# Substitutions in a minibinder against a BrnT family toxin

The target was a BrnT family toxin from Clostridia. Its binding site combined an N-terminal loop rich in phenylalanine and aspartate, the following strand, and a nearby helix and loop.

Target sequence: MFEFFDFDFSSVTFEWDEQKDRLNFIKHGIHFKTVAKVFLDPNKLIREDEEHPEELRYDILGMVGKVLFVVCAFKDENVVRLISARLATAIERARYEHGEDDFE

Starting minibinder, 74 residues: SNREILGDLTPAELRETIDAYLKLIEKVKGDEKKLESVIRNLESLIKVLAKGGTDVSELIAAKELAERYLAKFQ

The predicted pose of the binder on its target:
């Protein structure tokens, strides 16, 4: 379930695998440097990604020109590792536009 | 890689962020708890962007608007 979350911009750093960034740009036209800016969106939604039990990952829906679906991990208190990003699907965009409200 | 991502916004990215905050403030202006959250987020964002040399005057104005709405609950 997607939820709103607070974010402290003053202490955060971003990291990613350079090969994955290149592959993400080839596949989706989006560099992780741009993807990181999704965290500036005050309407961004977060949920725990339960498909990776060995590493806690999060899914984020947020706007950087277009609504993105972003997978990341939080390392330590203040490091965000970007794993993958793509354009949101129509269903995901609708979820984002409703915000933290329930789905029907 | 650790980059100065948040300090290197294009004018379009800054505009999008400002507009999103203004829209959110109007949406939550009747909700004391959400107004407090928005103000905290704006404070930390303004600090980071100002340190990077970004013109934060419109974000400061947005925070002041949220503070005026919050004052109605005091």
């Amino acid at each position: 379930m997607f939820e709103f979350f607070d974010f402290d911009f003053s202490s955060v750093t971003f990291e990613w695998d350079e090969q994955k960034d290149r592959l993400n740009f080839i596949k989706h036209g989006i560099h992780f440097k741009t993807v990181a800016k999704v965290f500036l969106d005050p309407n961004k939604l977060i949920r725990e990604d339960e498909e990776h039990p060995e590493e806690l990952r999060y899914d984020i829906l947020g706007m950087v020109g277009k609504v993105l679906f972003v997978v990341c991990a939080f390392k330590d208190e203040n490091v965000v590792r970007l794993i993958s990003a793509r354009l949101a699907t129509a269903i995901e965009r609708a979820r984002y536009e409703h915000g933290e409200d329930d789905f029907e | 890689s650790n980059r100065e991502i948040l300090g290197d916004l294009t004018p379009a990215e800054l505009r999008e962020t400002i507009d999103a905050y203004l829209k959110l403030i109007e949406k939550v202006k009747g909700d004391e708890k959400k107004l407090e959250s928005v103000i905290r987020n704006l404070e930390s964002l303004i600090k980071v962007l100002a340190k990077g040399g970004t013109d934060v005057s419109e974000l400061i104005a947005a925070k002041e608007l949220a503070e005026r709405y919050l004052a109605k609950f005091q």

The binder met this site with its own N-terminal loop and first two helices. All structures were predicted, and all binding outcomes were computed from them rather than measured.

1. The p.Glu4His + p.Leu45Ala variant was a keeper, predicted to bind far better than the start, and became the working design. In the binder's loop, Glu4 had made no lasting contact, whereas His4 formed a backbone-to-backbone hydrogen bond with target Phe14 and lay against Phe14 and Trp16. In helix 2, Ala45 retained leucine's contact with target Phe9. Histidine may have suited the aromatic strand of this acidic target, and alanine may have let the helix settle closer, but neither substitution was tested alone.

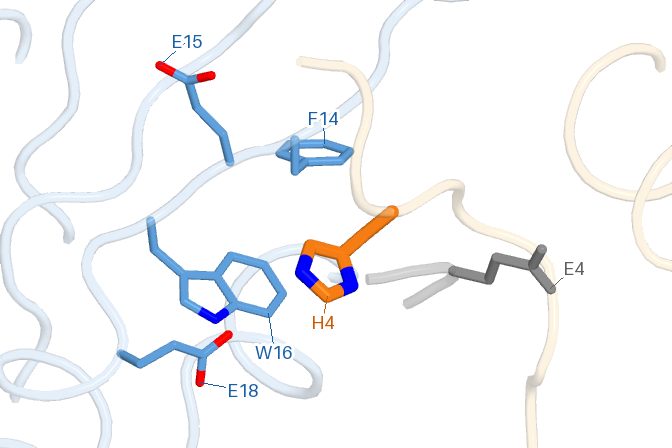
Close-up of p.Glu4His with the old binder overlaid on the new pose, showing the old side chain in gray, the new in orange, and target Phe14, Glu15, Trp16 and Glu18 in blue. Dashes in these pictures mark polar contacts in a single prediction; the discussion ignores those that don't recur across predictions.

2. With p.Lys51Glu, predicted binding stayed put, so Lys51 remained. Both side chains only grazed target Ser10 from helix 2, which probably made their charge unimportant. Binder His4 also lost its strand contacts in this model, at no evident cost.

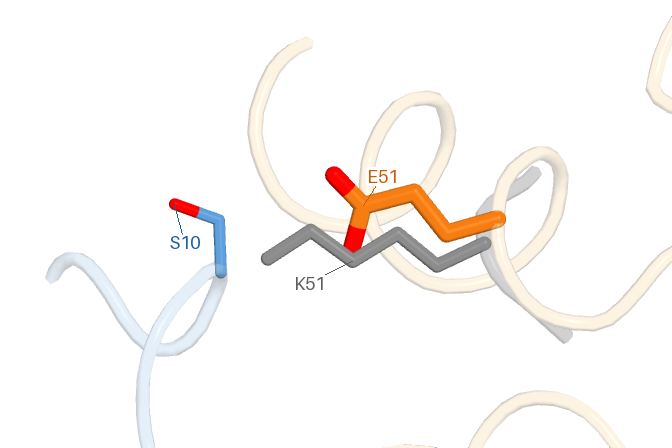
The p.Lys51Glu substitution beside target Ser10.

3. Next came p.Asn2Ser, which did not change modelled binding and was set aside. Binder Asn2 had no stable partner, and serine merely brushed target Phe14 and Glu15, suggesting that this end of the loop contributed little.

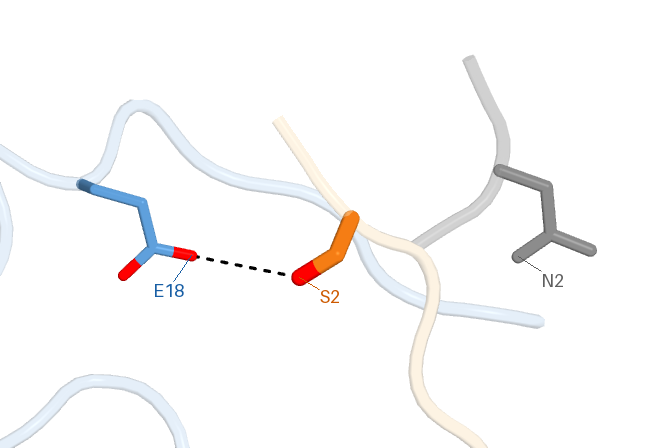
The p.Asn2Ser substitution and target Glu18, with the old binder overlaid on the new pose.

4. For p.Leu49Tyr, the computed verdict was neutral, and Leu49 stayed. Either side chain rested against target Leu40 from helix 2, so the aromatic ring apparently added nothing to an existing hydrophobic contact.

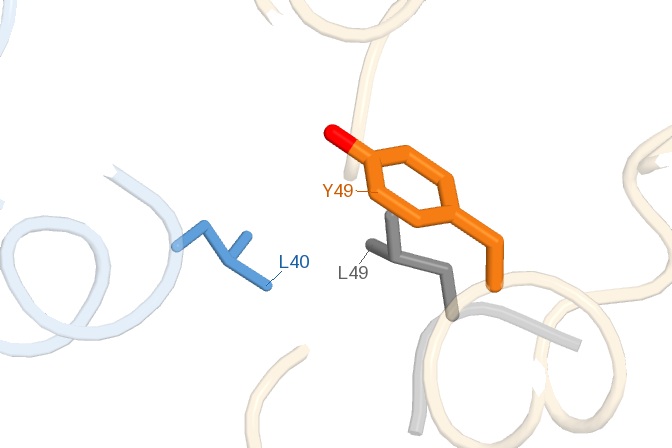
The p.Leu49Tyr substitution beside target Leu40.

5. The p.Leu9Val substitution amounted to a predicted improvement and joined the working design. In the binder's loop, Leu9 had pressed against target Lys37 and Leu40, while valine scarcely reached Leu40. Reduced contact did not explain the gain, although a shorter, branched residue may have suited the loop's shape.

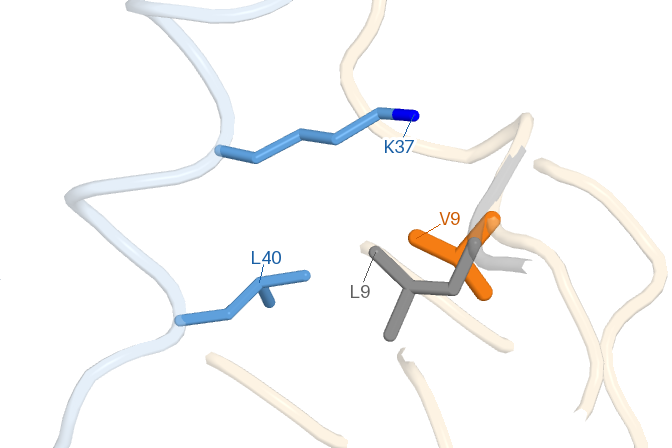
The p.Leu9Val substitution with target Lys37 and Leu40.

6. The p.Lys47Tyr + p.Val48His variant was one to drop, with weaker predicted binding. On helix 2, Tyr47 touched target Ser10 as lysine had. His48 retained valine's contacts with target Phe9 and Ser10 and added hydrogen bonds to their backbone, but binder Ala45 lost hold of Phe9. The rings may have crowded this stretch, though either could have been responsible.

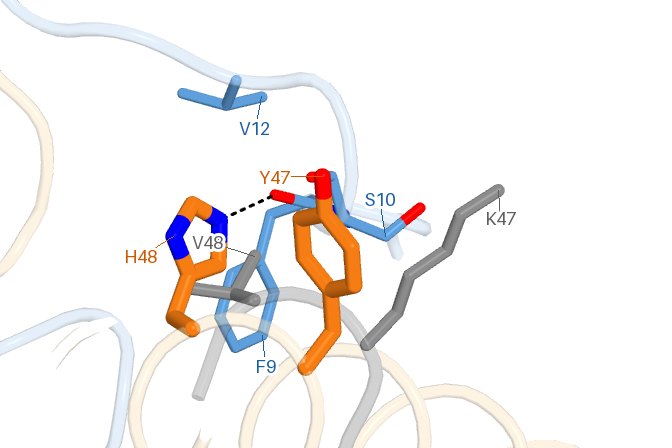
The p.Lys47Tyr + p.Val48His pair with target Phe9, Ser10 and Val12.

7. With p.Arg40Ala, computed binding held level, and Arg40 was retained. Alanine removed the salt bridge from helix 2 to target Asp6 and made no lasting contact itself. The ion pair may have been worth little, as is common when water competes for the charges.

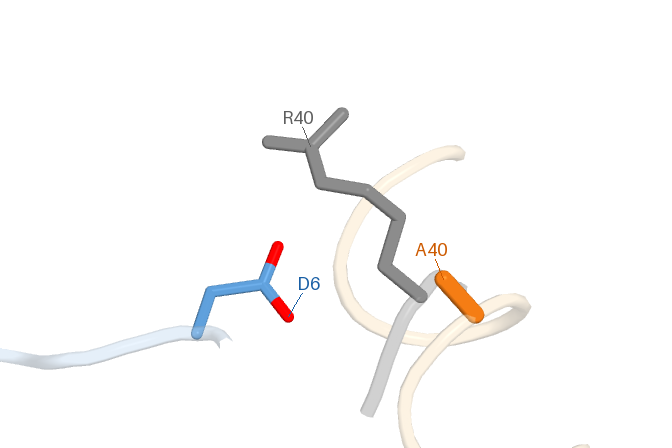
The p.Arg40Ala substitution beside target Asp6.

8. Then there was p.Ala45Thr, which left predicted binding about the same and was not adopted. Binder Ala45 had nestled against target Phe9, whereas threonine only skimmed Phe9 and Leu40. The position seemed to tolerate a slightly larger, more polar residue.

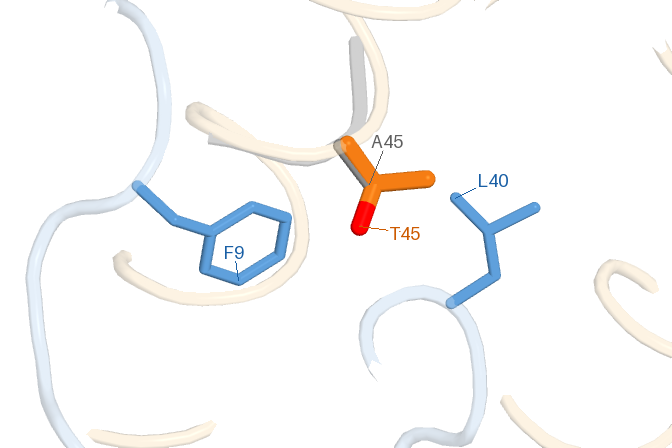
The p.Ala45Thr substitution with target Phe9 and Leu40.

9. The verdict on p.Ile5Asn was neutral for modelled binding, so Ile5 stayed. By now this binder loop residue only grazed target Thr13, and asparagine likewise brushed Thr13 and Phe14. There was probably little hydrophobic contact to lose.

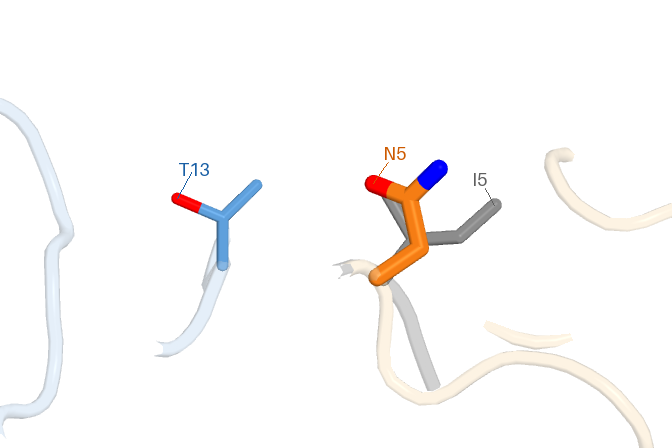
The p.Ile5Asn substitution beside target Thr13.

10. In short, p.Arg40Asp was predicted to be a neutral change, and it was not kept. It replaced the binder's salt bridge to target Asp6 with a nearby negative charge. Tolerance of both alanine and potential repulsion suggested that charge at position 40 mattered little.

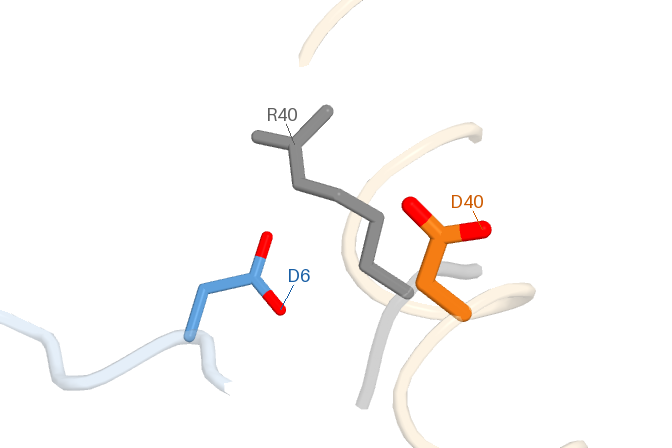
The p.Arg40Asp substitution beside target Asp6.

11. The p.Asn41Glu variant brought no predicted gain or loss, and Asn41 remained. From helix 2, asparagine had hydrogen-bonded to target Lys44 and the backbone of target Phe5. Glutamate instead formed a salt bridge with Lys44, plausibly an even trade.

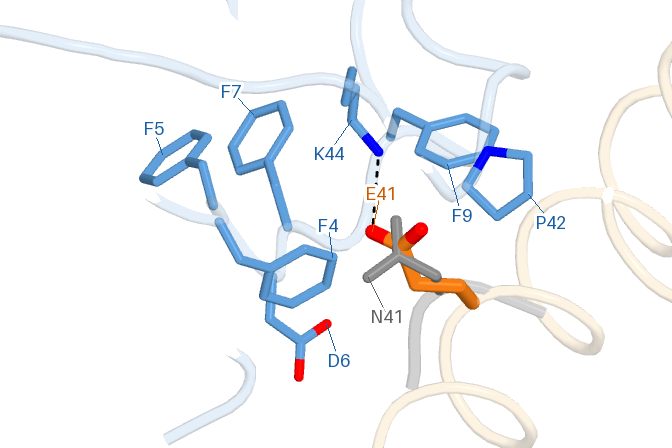
The p.Asn41Glu substitution among target residues including Phe5, Asp6, Phe7 and Lys44.

12. With p.Ile39Val, expected binding stayed where it was, as did the working design. Neither side chain at this helix 2 position consistently reached the target, so losing a methyl group presumably mattered little.

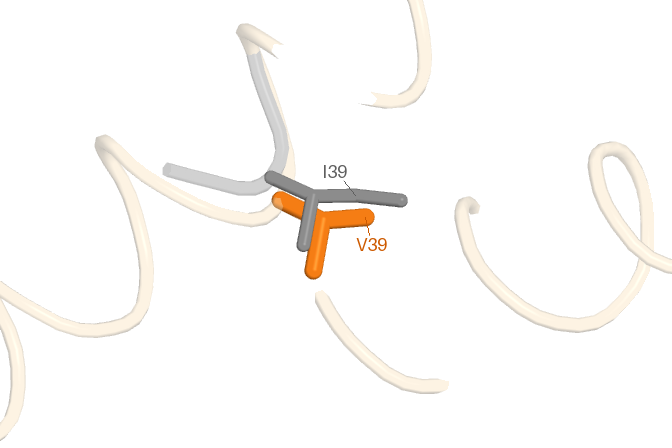
The p.Ile39Val substitution, with no target residue near enough to draw.

13. Next was p.Leu6Tyr + p.Glu13Ala, which hurt predicted binding and was rejected. Binder Leu6 had sat among target Phe14, Ala36, Lys37 and Leu40. Tyrosine kept the latter two contacts and hydrogen-bonded to the Ala36 backbone, but lost Phe14. On helix 1, Ala13 gave up glutamate's packing and salt bridge with target Lys37. A poorer hydrophobic fit, the missing ion pair or both could have caused the decline.

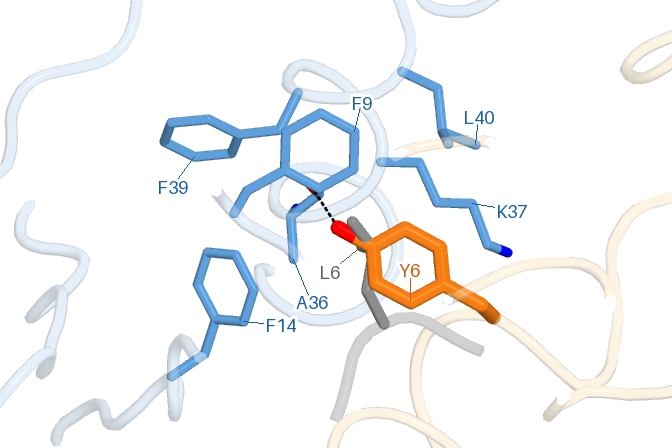
The p.Leu6Tyr substitution with target Phe9, Phe14, Ala36, Lys37, Phe39 and Leu40.

14. For p.Arg3Tyr + p.Ser44Thr, the modelled verdict was neutral, and neither was carried forward. Binder Arg3 had formed a salt bridge with target Glu15 and leaned on Val79, while tyrosine just brushed target Thr13. On helix 2, Thr44 lay against target Asp8, Phe9 and Ser10 without serine's hydrogen bonds to them. Binder His4 also left the strand. New contacts, including binder Leu6 against target Phe9, may have compensated.

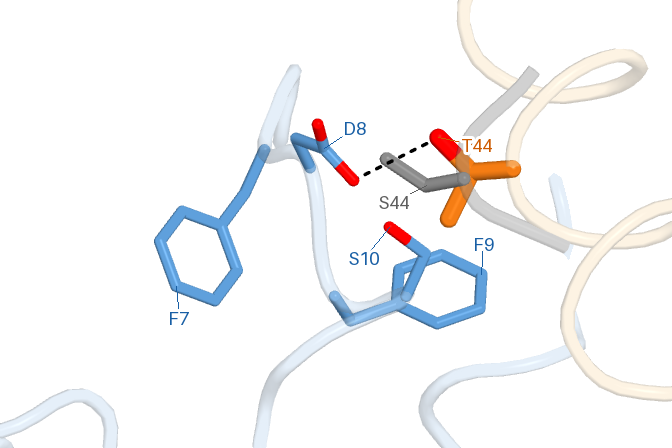
The p.Ser44Thr substitution with target Phe7, Asp8, Phe9 and Ser10.

15. The p.Lys34Arg substitution came out as a predicted improvement and entered the working design. On helix 2, Lys34 had lacked a consistent partner, whereas arginine lay against target Phe4. Its flat, charged guanidinium group often pairs well with aromatic rings, a likely reason for the gain.

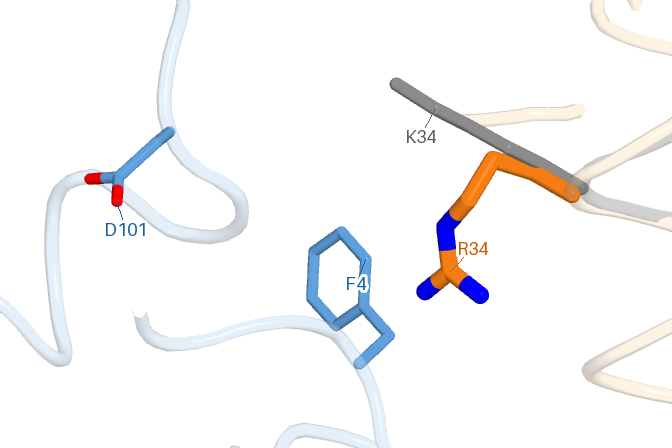
The p.Lys34Arg substitution with target Phe4 and Asp101.

16. The p.Arg3Leu + p.His4Gln variant was predicted to bind worse and was dropped. Binder Leu3 lost arginine's contacts with target Glu15 and Val79, only skimming Val12, Thr13 and Phe14. Binder Gln4 lost histidine's backbone bond to target Phe14 and its packing against Phe14 and Trp16. A looser grip on the strand was a plausible cause, though similar losses were tolerated in trial 14.

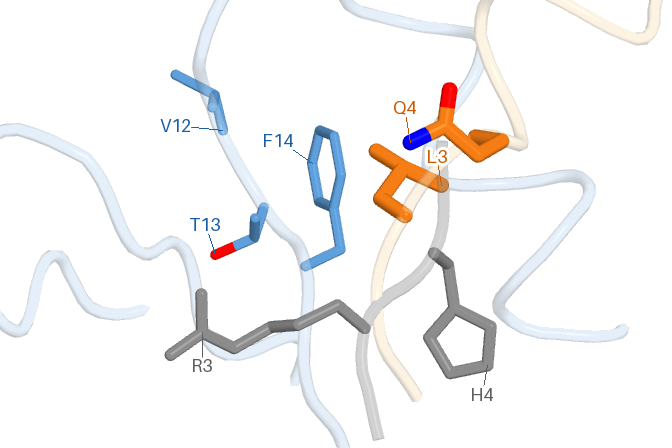
The p.Arg3Leu + p.His4Gln pair and target Val12, Thr13 and Phe14, with the old binder overlaid on the new pose.

The best design overall came from trial 15 and carried p.Glu4His + p.Leu9Val + p.Lys34Arg + p.Leu45Ala. It was predicted to bind far better than the start, with a confidently modelled interface.

Final sequence: SNRHILGDVTPAELRETIDAYLKLIEKVKGDEKRLESVIRNLESAIKVLAKGGTDVSELIAAKELAERYLAKFQ

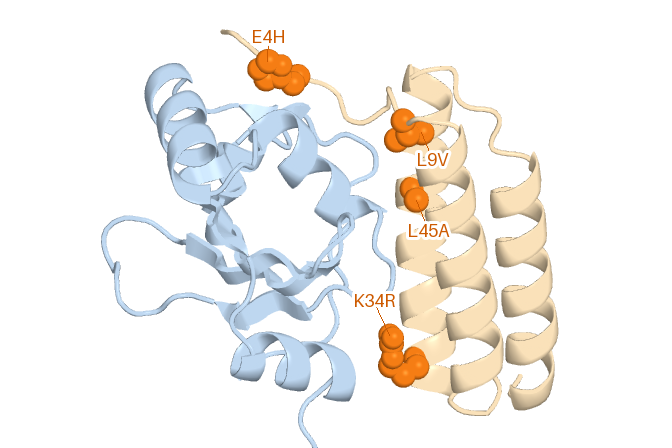
The final complex, with the target in pale blue, the binder in pale orange and side chains differing from the start as orange spheres.

The predictions favored a binder that engaged the target's aromatic residues: arginine at 34 against target Phe4 and, as a jointly tested pair, histidine at 4 against target Phe14 and Trp16 with a small residue at 45 by target Phe9. They also preferred valine to leucine at binder position 9. Evidence from paired substitutions supported keeping leucine at 6 in the hydrophobic patch, glutamate at 13 opposite target Lys37, and compact valine at 48.

Binder positions 2, 5, 39, 40, 41, 49 and 51 tolerated the replacements tried. The combinations to avoid were bulky rings at 47 and 48, tyrosine at 6 with alanine at 13, and leucine at 3 with glutamine at 4, all of which weakened predicted binding even where new hydrogen bonds formed.